The target is the ribonuclease P protein component from Syntrophomonadaceae.

Target sequence: MLNRMFRISKSKDYQHTYRNGLKIPGKYLIAYISANGMGKNRFGVVASKKVGNAVKRNKAKRRLRAIARESQGKLSQGHDIVMIARQSMVGADYNRIEKDFYTVMKKARLC

Starting minibinder: NRIKKTIRKQIETFSNIVADLREEMFALFKNTSEEAEAKAEILHEMIQTLEDIIELLQDILDSLQ

All structures and effects here are computational, so each outcome reflects a prediction rather than an assay.

## Mutant 1: R22E

With R22E, predicted binding improves greatly. Arg22, on the binder's first helix, hydrogen-bonds to target Tyr14 and rests against Val46. Glu22 trades those contacts for a salt bridge to target Lys61, and binder Gln48 gains a hydrogen bond to target Arg7. This surface is rich in lysine and arginine, so replacing a positive charge with a negative one probably suits it. The mutant becomes the template, the best design so far, on which further substitutions are made.

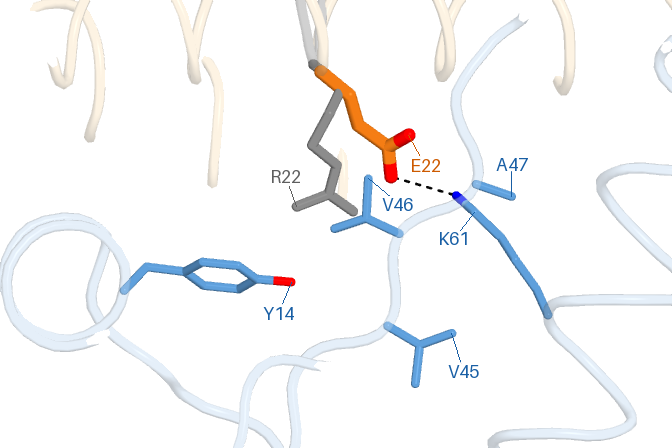
R22E near target Tyr14, Val46 and Lys61, with the old side chain gray, the new one orange and target residues blue. Here and below, any dashes link polar atoms that lie close in one sampled model; the text counts only contacts that most of the models share.

## Mutant 2: F26I

F26I, compared with the template, is predicted to reduce affinity. The Phe26 ring lies against target Tyr14, Tyr18 and Val46, whereas isoleucine reaches only Tyr18. Binder Glu23 also loses its salt bridge to target Lys49. A smaller, branched side chain apparently cannot cover this hydrophobic patch, and Phe26 stays.

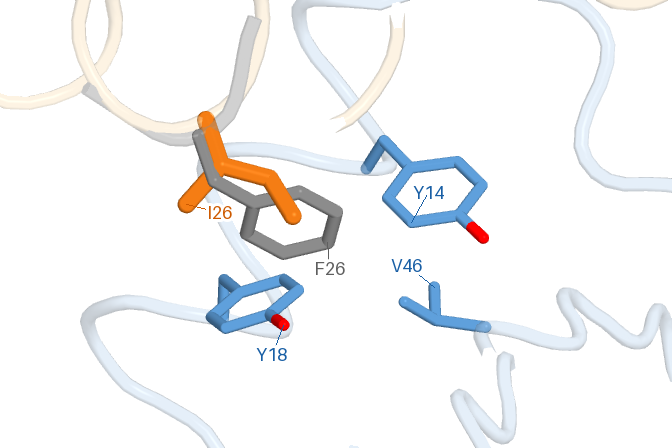
F26I beside target Tyr14, Tyr18 and Val46.

## Mutant 3: A19E

Relative to the template, A19E makes the modelled interaction much weaker. Ala19 sits against target Lys49 and Arg57. Glutamate keeps both contacts and adds a salt bridge to Arg57, while binder Glu23 settles against Lys49. However, binder Asp20 loses its bridge to Lys49, and Glu12 leaves target Ala54. The likely problem is size: even a complementary charge may disturb its neighbors in a tight spot. Ala19 is kept.

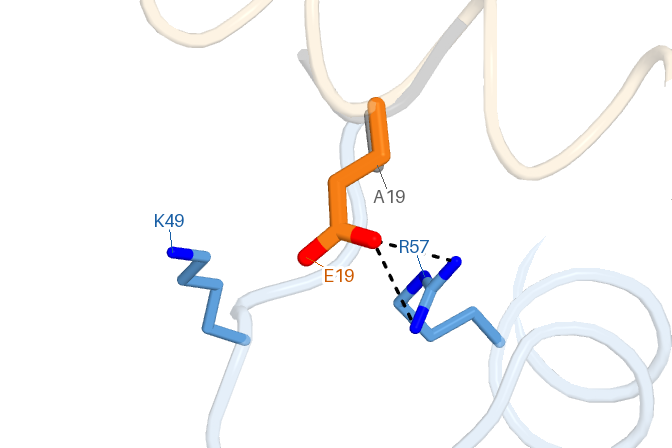
A19E with target Lys49 and Arg57.

## Mutant 4: Q10K

With Q10K, predicted binding is essentially unaffected. Neither side chain makes lasting contact with the target from this part of the first helix, which may be why the extra positive charge is tolerated. The template is unchanged.

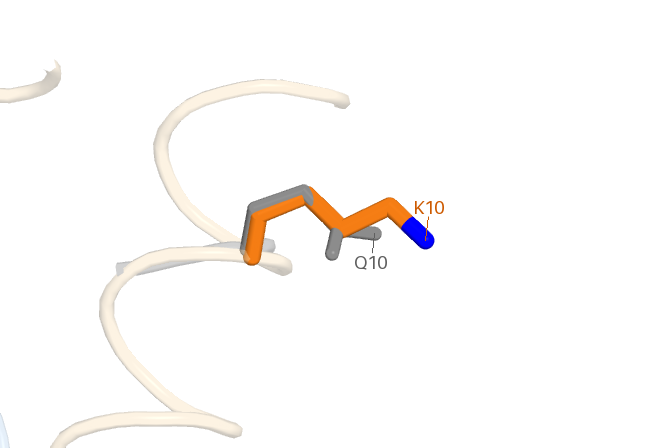
Q10K, with no target residue close enough to draw.

## Mutant 5: E41Q, Q48M, E51D

E41Q, Q48M and E51D together are predicted to enhance affinity. All lie on the second helix. Gln41 preserves the glutamate's hydrogen bonds to target Ser11 and adds one to the backbone of Ser9. Met48 gives up hydrogen bonds to target Arg4 and Arg7 and only grazes that stretch. Asp51 retains the salt bridges to target Lys61 and Arg65 while fitting more closely against Arg65.

Elsewhere, new contacts join binder Ser15 to target Arg57, Glu23 to Lys49, and Asp59 to Arg62. No single substitution can take the credit, and all three enter the template.

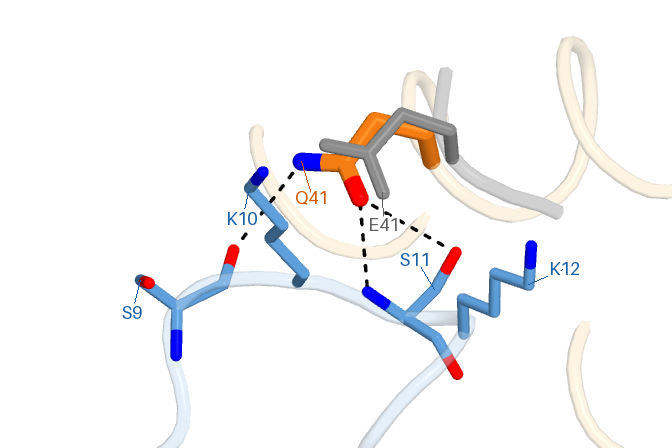
E41Q beside target Ser9, Lys10, Ser11 and Lys12.

## Mutant 6: N16F

Relative to the template, N16F makes the computed interaction much weaker. Asn16 hydrogen-bonds to target Arg57, which phenylalanine cannot do, and the ring leans on target Ala54 instead. Binder Glu12, Ser15 and Ala19 lose contacts with target Ala54, Arg57 and Lys49, respectively. The bulky ring seems to unsettle this whole section of the first helix, so Asn16 stays.

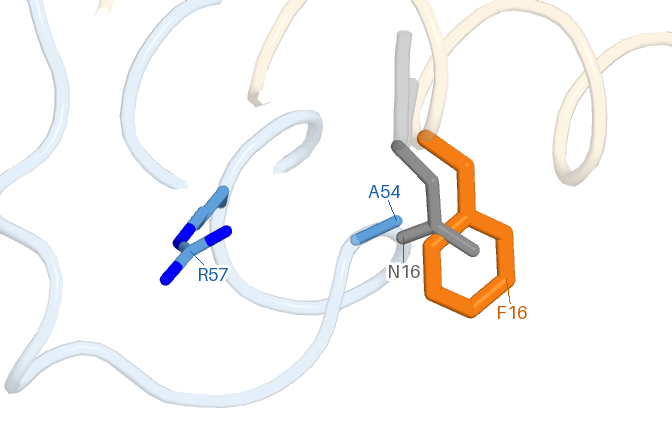
N16F near target Ala54 and Arg57.

## Mutant 7: E37K

With E37K, predicted binding hardly changes. Glu37 only brushes target Ser11 and Lys12, and lysine brushes Ser11 alone. There seems to be little here for a charge reversal to disrupt. The template keeps Glu37.

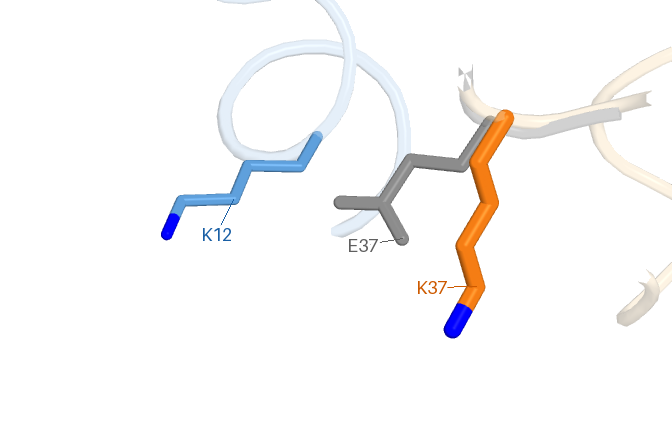
E37K near target Lys12.

## Mutant 8: N31S

N31S is predicted to preserve affinity. The residue lies in the loop between the binder's helices, and both side chains make only glancing contact with target Gln15. The substitution is not carried forward.

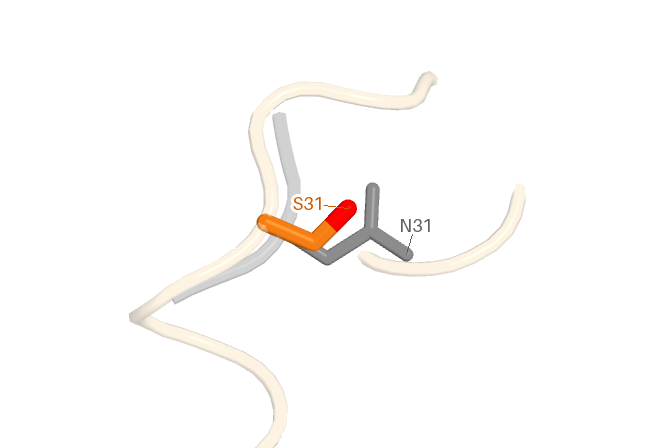
N31S, with no target residue near enough to be shown.

## Mutant 9: I11T, A19I, D51N

Relative to the template, I11T, A19I and D51N make the modelled interaction far weaker. Position 11 remains at the fringe of target Asn58. Ile19 extends its contacts from target Lys49 to Ser48 and Arg57. Neutral Asn51 replaces the salt bridges to target Lys61 and Arg65 with a hydrogen bond to Lys61.

Binder Asp20 and Glu23 also lose their contacts with Lys49, and Glu22 its bridge to Lys61. Crowding at 19 would echo A19E, and the lost charge at 51 is another plausible cause, but the two cannot be separated. None of the substitutions is kept.

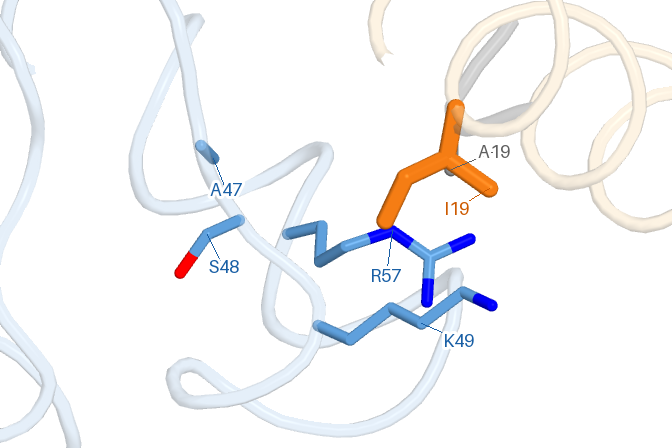
A19I among target Ala47, Ser48, Lys49 and Arg57.

## Mutant 10: E34K, E37K, M48E

With E34K, E37K and M48E, predicted binding is about the same. Position 34 has no persistent target contact before or after, and position 37 stays marginal. Glu48 turns methionine's light contact into a salt bridge with target Arg7, without a net benefit in this combination. The template stands.

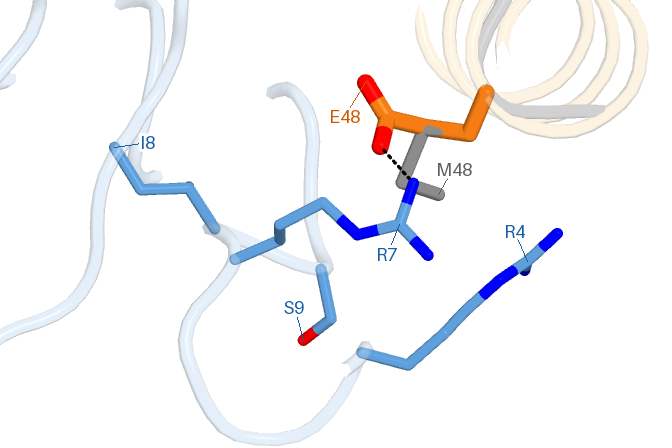
M48E beside target Arg4, Arg7, Ile8 and Ser9.

## Mutant 11: D52F

D52F is predicted to leave affinity roughly where it is. Asp52 forms salt bridges with target Arg4 and Arg7, while phenylalanine lies against target Met1, as binder Leu56 now does too. Binder Glu55 picks up the bridge to Arg7 and contacts target Arg65, which may offset the loss. Asp52 remains in the template.

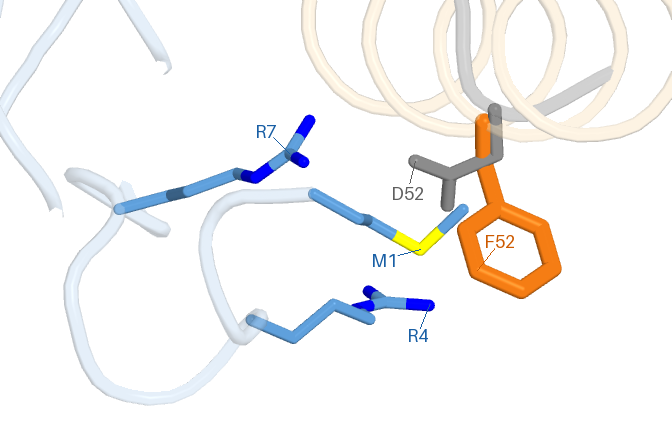
D52F with target Met1, Arg4 and Arg7.

## Mutant 12: Q41S, D52Y

Relative to the template, Q41S with D52Y makes the computed interaction neither stronger nor weaker. Tyr52 behaves like Phe52, moving onto target Met1 while binder Glu55 takes over Arg7. The short Ser41 loses glutamine's hydrogen bonds to target Ser9 and Ser11, and binder Glu23 and Asp51 lose some packing. The contacts do not explain why this costs so little. Neither substitution is adopted.

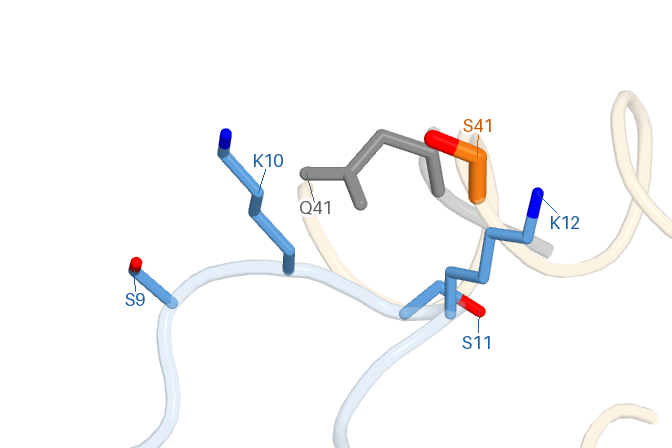
Q41S next to target Ser9, Lys10, Ser11 and Lys12.

## Mutant 13: M48E

With M48E alone, predicted binding is unaffected. The salt bridge to target Arg7 again replaces methionine's faint contacts. An exposed ion pair may barely repay the cost of shedding water, especially as binder Asp52 already engages that arginine. Met48 stays.

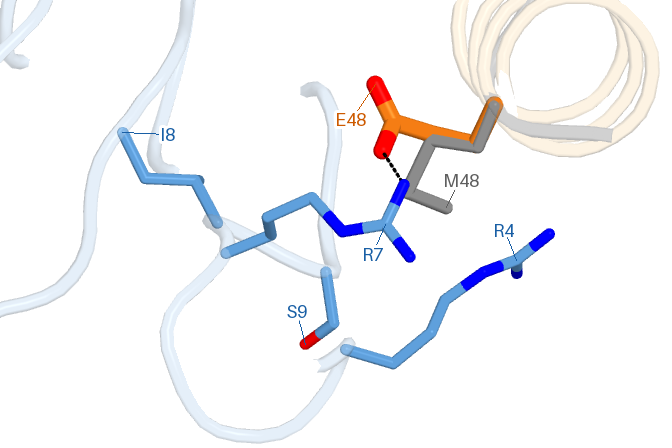
M48E near target Arg4, Arg7, Ile8 and Ser9.

## Mutant 14: N31S, M48D

N31S and M48D together are predicted to preserve affinity. Ser31 now hydrogen-bonds through its backbone to target Gln15. Asp48, shorter than glutamate, forms no salt bridge and just skims target Arg4, Arg7 and Ile8, much as methionine does. The template is retained.

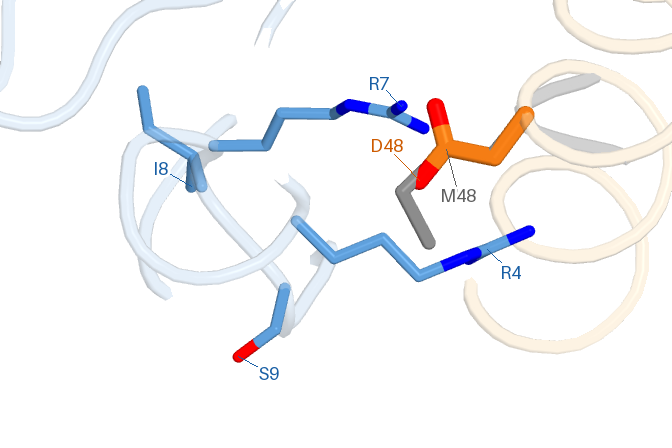
M48D alongside target Arg4, Arg7, Ile8 and Ser9.

## Mutant 15: I11M, T32D

Relative to the template, I11M with T32D makes the modelled interaction stronger. Met11, like isoleucine, only skirts target Asn58. In the loop, Thr32 has no lasting partner, but Asp32 forms a salt bridge with target Arg19. Binder Ile54 also comes to rest on Asn58, while Glu55 leaves target Met1. The new bridge is an appealing explanation, though neither substitution is tested alone. Both join the template.

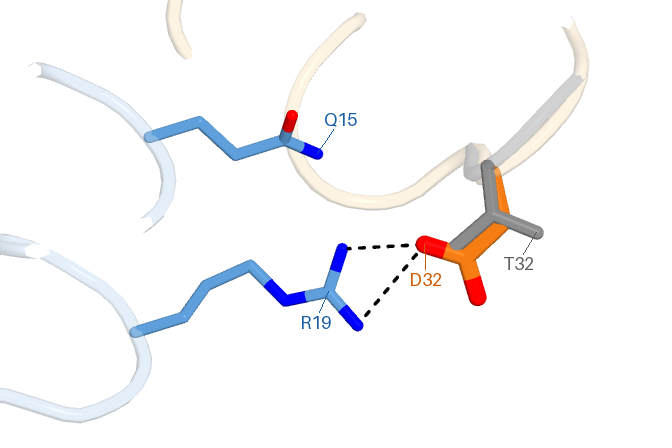
T32D near target Gln15 and Arg19.

## Mutant 16: E12M, Q41N, M48W

With E12M, Q41N and M48W, predicted binding suffers. Met12 keeps the contact with target Ala54 and adds Val55. Asn41 holds on to target Ser11 but loses the bonds to its side chain and to the Ser9 backbone. In this template, Met48 touches Ser9 and hydrogen-bonds through its backbone to target Arg7, whereas tryptophan simply lies against Arg7.

Salt bridges from binder Glu37 to target Lys12 and from Asp52 to Arg4 also disappear. Accumulated polar losses may be responsible, but the blame cannot be assigned to one position. The mutant is dropped.

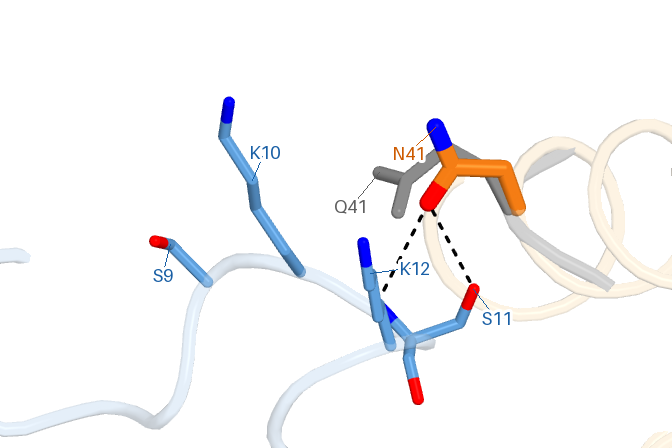
Q41N beside target Ser9, Lys10, Ser11 and Lys12.

## Mutant 17: M48E

M48E, compared with the updated template, is predicted to preserve affinity. Glutamate exchanges methionine's backbone hydrogen bond to target Arg7 and contact with Ser9 for a salt bridge to Arg7. Binder His44 also slips off target Lys10. The exchange looks even, and Met48 is kept.

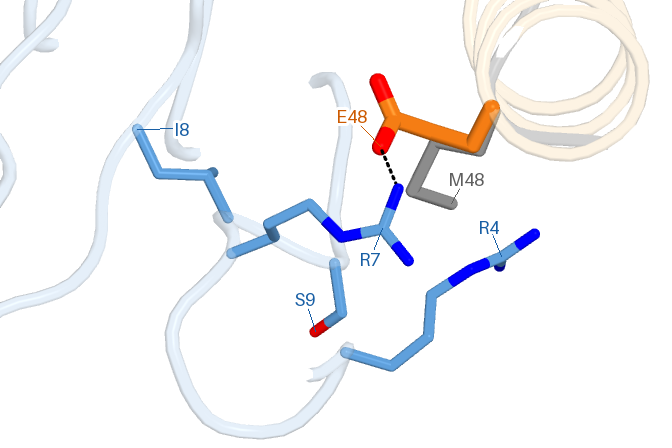
M48E with target Arg4, Arg7, Ile8 and Ser9.

## What the target wants

The best design is mutant 15, which carries I11M, R22E, T32D, E41Q, Q48M and E51D. It has a confidently modelled interface and is predicted to bind far better than the starting design.

Final sequence: NRIKKTIRKQMETFSNIVADLEEEMFALFKNDSEEAEAKAQILHEMIMTLDDIIELLQDILDSLQ

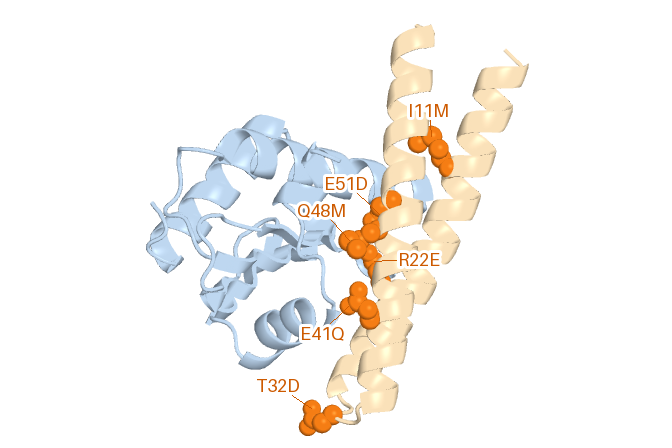
The final complex, with the target pale blue, the binder pale orange and side chains that differ from the start as orange spheres.

The predictions favor acidic side chains facing the target's basic residues. Binder Glu22 pairs with target Lys61 and is the clearest single gain. Asp51 bridges Lys61 and Arg65, Asp20 and Glu23 meet Lys49, and Asp32 reaches Arg19. Binder Glu55, Asp59 and Asp62 gather around target Arg62.

They also favor an aromatic ring at binder position 26, against target Tyr14, Tyr18 and Val46. Binder Phe29 and His44 touch Tyr14 too, though neither is varied. Near target Arg57, the preference is for compact residues: polar Ser15 and Asn16, and small Ala19.

Binder positions 10, 31, 34 and 37 appear permissive. Position 48 accepts methionine or an acid, 52 accepts aspartate or an aromatic, and Gln41 can give way to serine, at least alongside Tyr52.

The changes to avoid, on these predictions, are a return to arginine at 22, a smaller side chain at 26, bulk at 16 or 19, and possibly loss of the charge at 51. A new salt bridge is not enough in itself, and seems worthwhile only when the surrounding contacts survive.